The starting design was an 82-residue minibinder set against a cupin type-2 domain-containing protein from Negativicutes.

Target sequence: MIRKFDSENFKWDGVDTLVYKQDGSPFKDVTRQVLYDGAYDIPCQFRYFECLPGGYSTLEYHEHTHMVMIGRGKGQLLLGDEIYDVAQGDFIEIPGNTIHQFRANKGDYIGFFCLVNKDRDKVKLLTDEQMETLRQKPKIKEFLEGL

Starting binder: GLSPAERRRRYQEWLERFHARQLDFLARRGAGPDREVVVNLPTEDDDPDEQYSADDDDGGEDVRITVAELAAAMQALRALLQ

Folding the sequences together gives this model.
Amino acid sequence: MIRKFDSENFKWDGVDTLVYKQDGSPFKDVTRQVLYDGAYDIPCQFRYFECLPGGYSTLEYHEHTHMVMIGRGKGQLLLGDEIYDVAQGDFIEIPGNTIHQFRANKGDYIGFFCLVNKDRDKVKLLTDEQMETLRQKPKIKEFLEGL
Amino acid sequence: GLSPAERRRRYQEWLERFHARQLDFLARRGAGPDREVVVNLPTEDDDPDEQYSADDDDGGEDVRITVAELAAAMQALRALLQ
Repeated sequence: MIRKFDSENFKWDGVDTLVYKQDGSPFKDVTRQVLYDGAYDIPCQFRYFECLPGGYSTLEYHEHTHMVMIGRGKGQLLLGDEIYDVAQGDFIEIPGNTIHQFRANKGDYIGFFCLVNKDRDKVKLLTDEQMETLRQKPKIKEFLEGL
Repeated sequence: GLSPAERRRRYQEWLERFHARQLDFLARRGAGPDREVVVNLPTEDDDPDEQYSADDDDGGEDVRITVAELAAAMQALRALLQ
């Protein structure tokens, strides 16, 4: 199977672009394209997520691992209790039970490929106590506020 | 509690805002009227205040729809709500 890439729309032929509900969501301006959904003997999903400028993924953690490669643009990643600048080509391992969130800079998209096990636990959102603990670090507080 | 008619009107108002936000999002991506996407539409039984991760599949129905069709649905809801 070959899926042609449309660089103008950053879209793969025959792959649906999922547009999430925007109102009341713990993420902002995100789409998803599922490139592979475990049809063969590789029991994984391979997905492309994209955040528009100023958008962000869910602030979350879970037992399953993400393997991530930045495919488009640049932004920041909260990983555990550190903030990293990330850009196209960067490869990122998000270990199990590690708090993470991607944010696109206001002037940039961030798009990333993500490999996960198809059979995996559901994600967990942070409690108010966990959020307060993170906000004790000024760089993380600024990141969460989108500064 | 809300009466059935009040619940339906609240859902219709939510659905109109949902479509408007989706159209704004697609416009910011430069999507033209023929661009087809999949939208996870809320149902009347969904809780608009419930939070979920983009990484999890949640309630609602996945609907394949063009930008033009989404705009028409929004306009129909706006006419109904007047």

The binder held on in three places. Its first helix, from F18 to R29, lay across a surface that included target V19, D23, D29 and L52. Its first strand paired, through the backbone of V38, with target T17 and V19. Its loop from Q51 to D57 reached in among target Y20, F27 and T58, with target R32 and R47 nearby.

Every gain, loss and unchanged result described here was computed rather than measured, as were the structures. Each variant was built on and compared with the best design up to that point, called the parent sequence.

## Variant 1: V38Q

Binder V38, in the first strand, rested against target D16 and L18 while its backbone made the strand pairing. Substituting glutamine gave a predicted loss. The complex could not be placed reliably, so the new contacts are unknown. Valine favors extended backbones, and a flexible polar side chain may have supported the pairing less well.

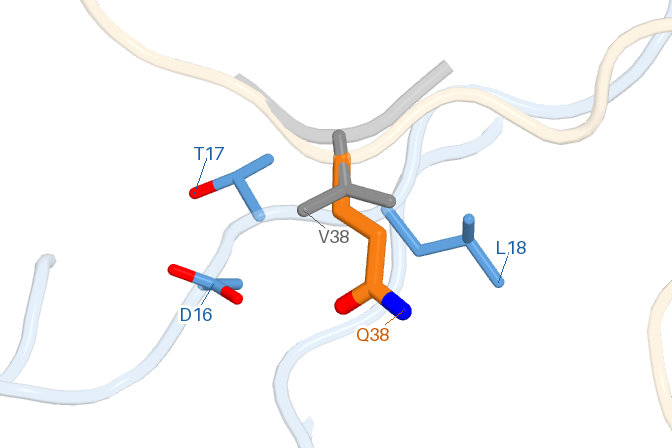
Binder V38Q beside target D16, T17 and L18, with the old side chain gray, the new one orange and target residues blue. These views use one predicted model apiece and draw its polar contacts as dashes; the text counts only contacts that most of the models share.

## Variant 2: A54P

In the binder loop, A54 touched target Y20 and F27 and made backbone hydrogen bonds to target Y20 and T58. Proline here left the prediction about level, and the parent sequence stayed. The ring reached target V30, but both hydrogen bonds gave way to one with target R32. Even with new backbone bonds from binder D55 and D56, the exchange apparently only broke even.

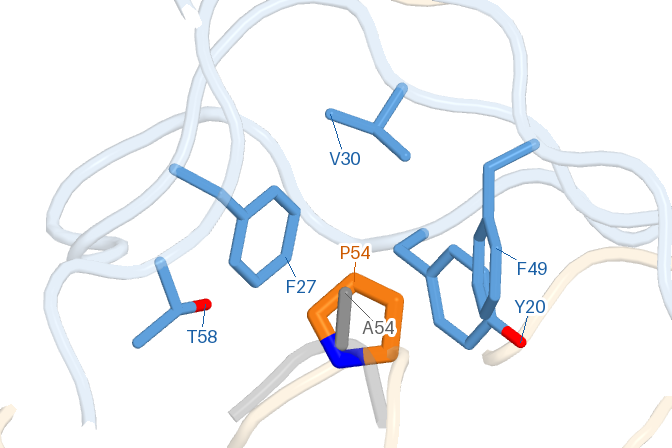
Binder A54P among target Y20, F27, V30, F49 and T58.

## Variant 3: D57V

Valine replaced binder D57, a loop residue that formed a salt bridge with target R32. By the model, the variant was about as likely to bind as before, and it was not kept. The valine lay against target Y20, so a nonpolar contact may have compensated for the missing charge pair.

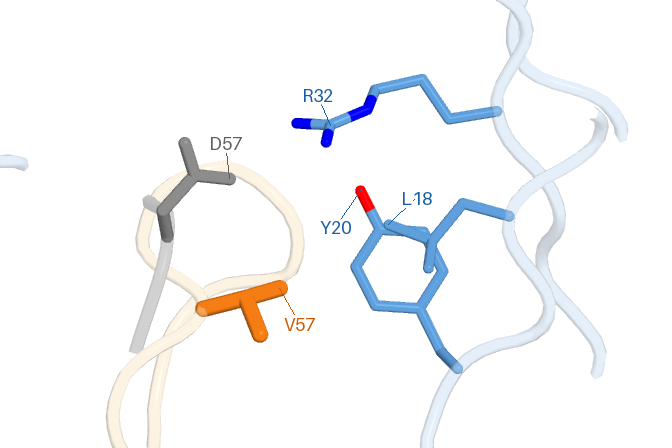
Binder D57V with target L18, Y20 and R32.

## Variant 4: A54I

Binder A54, which offered only a methyl group to target Y20 and F27, became isoleucine. This was a predicted gain, and the variant became the parent sequence. Isoleucine kept the backbone bonds and both aromatic contacts while extending to target V30, F49 and S57. It probably filled a largely hydrophobic pocket that alanine had left partly empty, outweighing hydrogen bonds lost at binder S53 and D56.

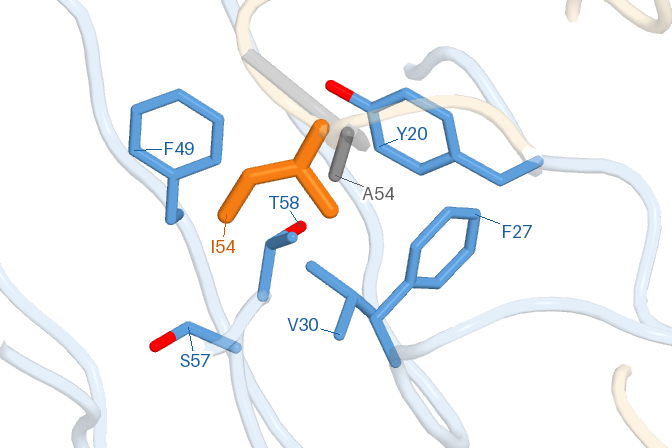
Binder A54I among target Y20, F27, V30, F49, S57 and T58.

## Variant 5: F25L

On the first helix, binder F25 spread over target V19, D29, T31 and L52. Changing it to leucine made no appreciable difference to predicted binding, so phenylalanine remained. Leucine held only target D29 and L52, but binder Q22 and L26 took up contact with target V19, and binder R17 paired with target D23. These neighbors seem to have made up for the smaller side chain.

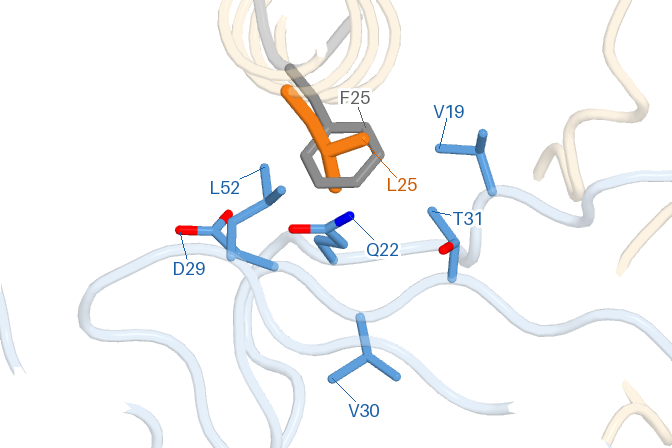
Binder F25L with target residues including V19, D29, T31 and L52.

## Variant 6: Q51P

Binder Q51, a loop residue leaning on target P26, was changed to proline. The model made this variant less likely to bind. Proline still met target P26 and added target L125, so the contacts do not explain the loss. Its restricted backbone may have suited the loop poorly.

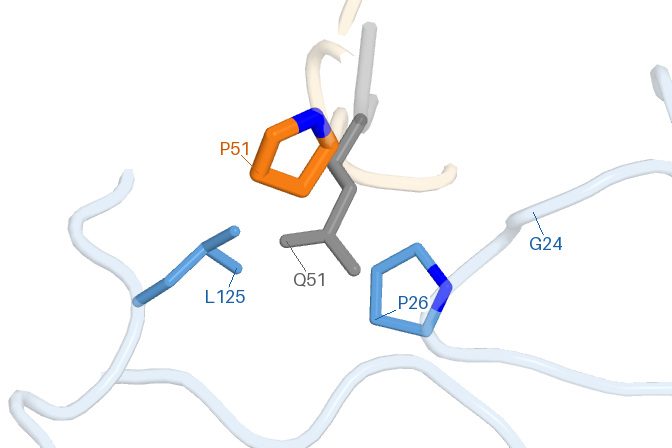
Binder Q51P near target G24, P26 and L125.

## Variant 7: R28N/Y52R

Two binder residues changed together: R28 in the helix, which formed a salt bridge with target D29 and touched target L52, and Y52 in the loop, which lay against target K21. A large predicted loss followed, and neither substitution was kept. No dependable bound arrangement emerged. Removing the salt bridge or placing arginine beside a lysine could each have hurt, but this variant could not separate them.

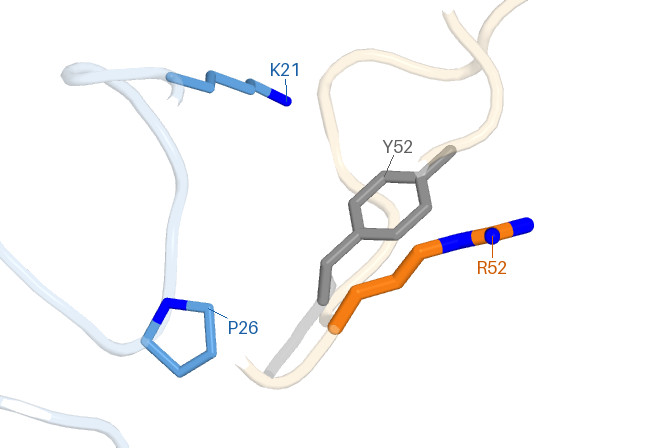
The binder's Y52R substitution beside target K21 and P26.

## Variant 8: V38I

Isoleucine added a single carbon to binder V38, the strand residue against target D16 and L18. The result was a predicted loss, and valine stayed. Side-chain partners and backbone pairing were unchanged, leaving no obvious cause. Since glutamine also fared worse, the site may have little room for anything longer than valine.

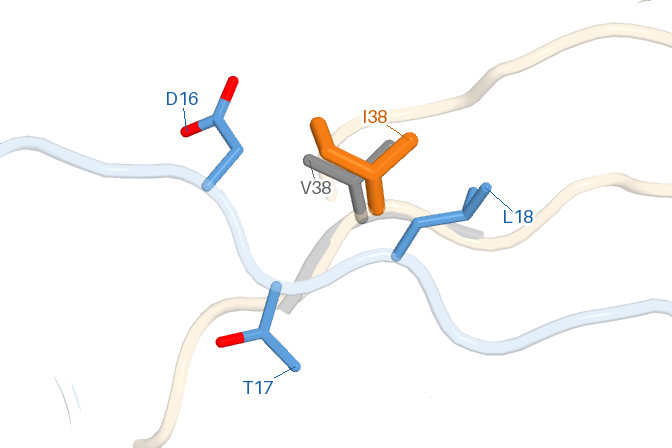
Binder V38I beside target D16, T17 and L18.

## Variant 9: R28N

This time binder R28, with its salt bridge to target D29 and its contact with target L52, was replaced alone. The variant was far less likely to bind, by the model, and again its position on the target was uncertain. Asparagine is neutral and much shorter, so losing the charge pair was the likely cause. R28N was thus enough for a large loss, which left the effect of Y52R unknown.

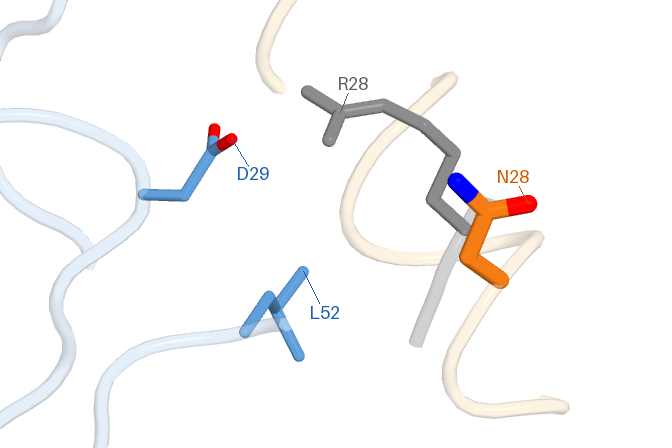
Binder R28N with target D29 and L52.

## Variant 10: R29A

The next helix residue, binder R29, hydrogen-bonded to target T31, touched target T31 and L52, and formed a salt bridge with target E50. Cutting it back to alanine produced a predicted gain and was carried forward. Alanine kept only target L52, which binder R28 no longer touched. A count of interactions would have suggested the opposite result; perhaps arginine's polar contacts did not repay the cost of ordering and desolvating it.

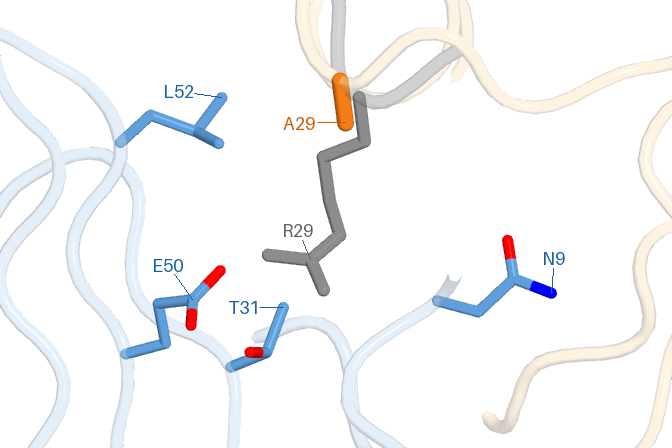
Binder R29A with target N9, T31, E50 and L52.

## Variant 11: D56Y

Binder D56 only grazed target K122 and V123 from its place in the loop. Tyrosine there brought a large predicted loss. The ring settled on target Y20, while binder S53 lost contact with target T58 and binder Q22, over on the helix, lost hydrogen bonds. Accommodating the bulky ring probably shifted the binder, and removing a negative charge near a lysine may have added to the cost.

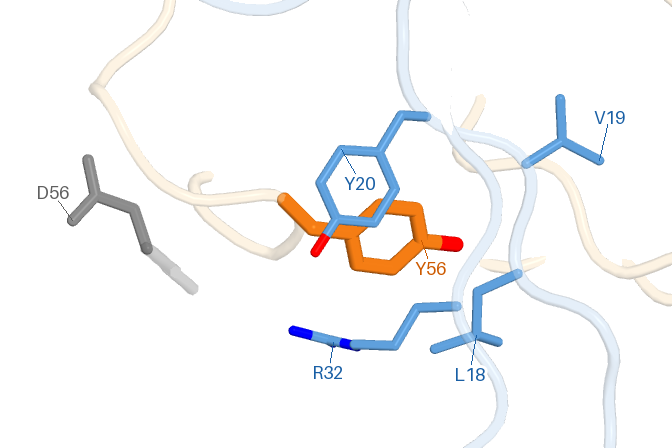
Binder D56Y near target L18, V19, Y20 and R32, with the old binder overlaid on the new pose.

## Variant 12: I54V

Valine took one carbon from binder I54, which contacted target Y20, F27, V30, F49 and S57. By the model, binding became much less likely, so isoleucine remained. The backbone bonds survived, but target V30 and S57 were out of reach. Of the four residues tried here, only isoleucine touched both target V30 and F49, suggesting that the pocket rewarded being filled completely.

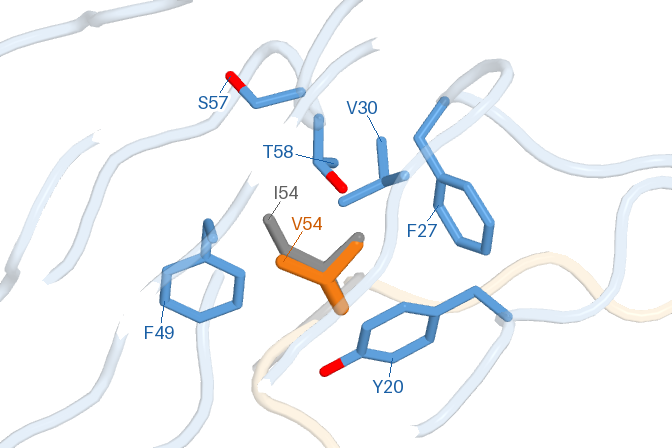
Binder I54V among target Y20, F27, V30, F49, S57 and T58.

## Variant 13: R21H

From the helix, binder R21 lay along target Q22 and D23 and formed a salt bridge with the latter. Histidine gave a predicted loss and was set aside. It touched target D23 without the salt bridge, and binder Q22 and F25 also lost contacts. The ring seems to have given up a polar interaction without supplying another.

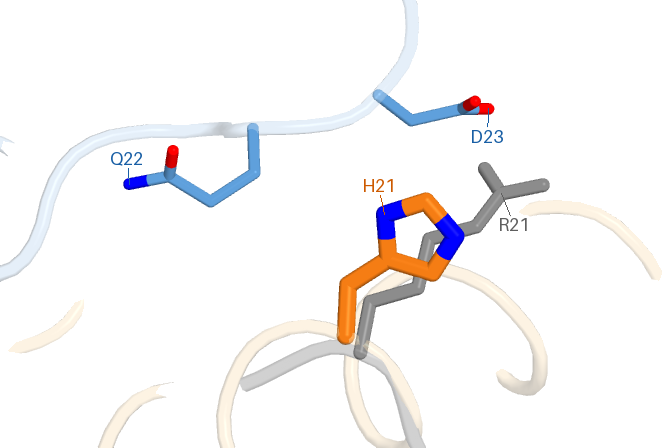
Binder R21H beside target Q22 and D23.

## Variant 14: A29L

Binder A29, whose only partner was target L52, was enlarged to leucine. This variant was less likely to bind, by the model, and alanine stayed. Leucine found no partner beyond that same residue. With alanine ahead of both arginine and leucine, small size may be what let this part of the helix sit well.

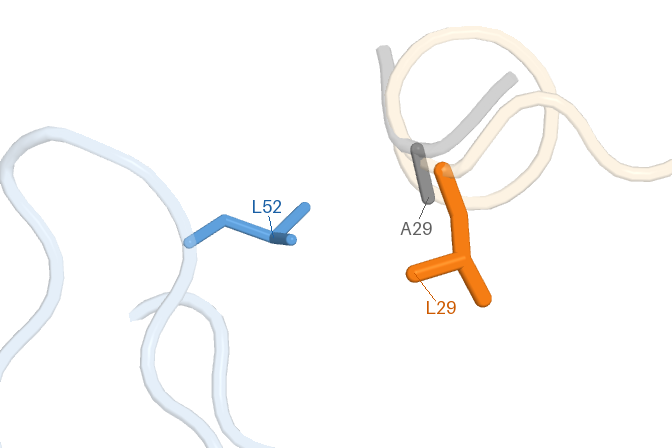
Binder A29L against target L52.

## Variant 15: F18T

Threonine replaced binder F18, a helix residue resting on target K21. The outcome was a predicted gain, and T18 entered the parent sequence. Threonine still met target K21, now joined by binder P42, while binder N40 gained a backbone hydrogen bond with target V19. Binder Q22 traded hydrogen bonds for packing against that valine. Removing the ring plausibly let the strand draw closer and extend its pairing.

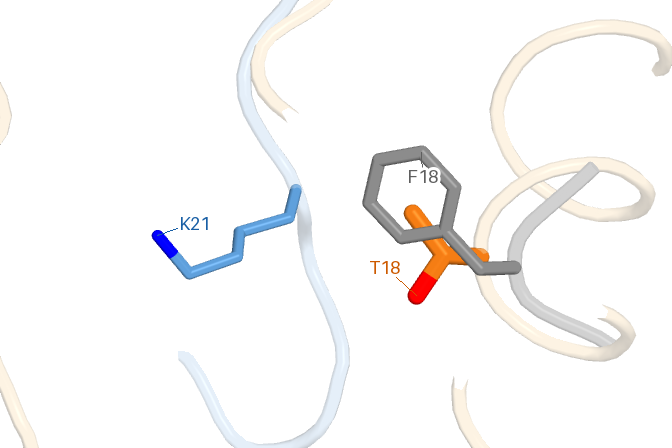
Binder F18T beside target K21.

## Variant 16: Q12L/R21N

Both substitutions fell in the first helix, where binder Q12 had no consistent target contact and binder R21 formed a salt bridge with target D23. Together they made the design more likely to bind, by the model, and both were kept. Binder L12 also lacked a consistent partner, whereas N21 lay against target Q22 and hydrogen-bonded to its backbone. Unlike histidine, asparagine supplied a replacement polar bond, but leucine may also have stabilized the helix, so neither can take the credit alone.

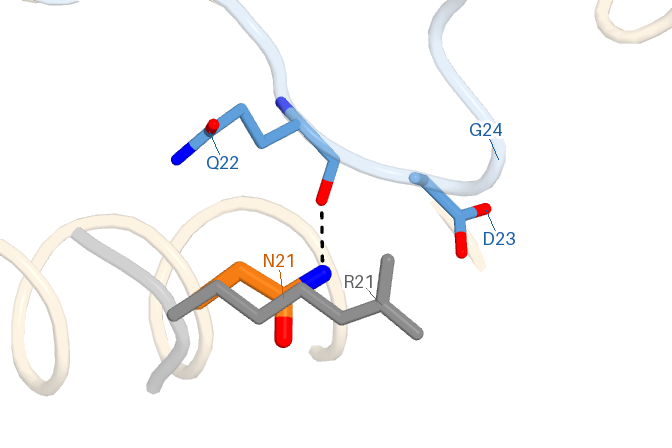
The binder's R21N substitution with target Q22, D23 and G24.

## The resulting design

The best design was variant 16, carrying Q12L/F18T/R21N/R29A/A54I. It showed a large predicted gain over the start, with a confidently modelled interface.

Final binder: GLSPAERRRRYLEWLERTHANQLDFLARAGAGPDREVVVNLPTEDDDPDEQYSIDDDDGGEDVRITVAELAAAMQALRALLQ

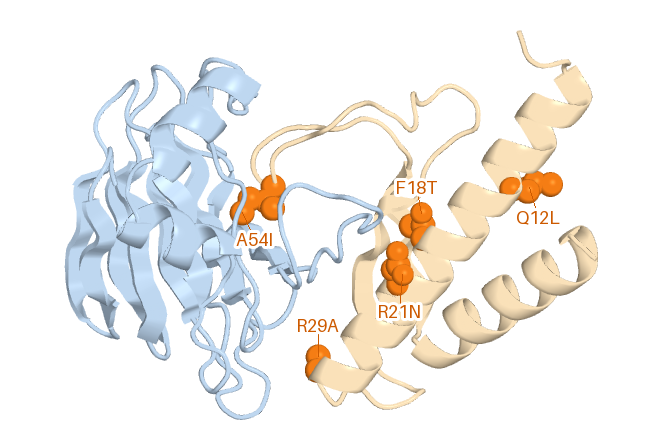
The whole final complex, with the target pale blue, the binder pale orange and side chains that differ from the start as orange spheres.

## What this target wants

In the binder loop, the predictions favor isoleucine at 54, filling the pocket lined by target Y20, F27, V30 and F49 while keeping its backbone hydrogen bonds. In the strand, they favor valine at 38 and backbone pairing with target T17 and V19. On the helix, they favor arginine at 28 opposite target D29, with smaller residues elsewhere: alanine at 29 and threonine at 18. Asparagine at 21 was supported only together with leucine at 12.

Binder positions 25 and 57 were more forgiving, accepting leucine and valine respectively. The predictions argue most strongly against giving up arginine at 28, shortening isoleucine at 54 or putting a bulky aromatic at 56. They also disfavor longer side chains at 38, bulk at 29, proline at 51 and histidine at 21.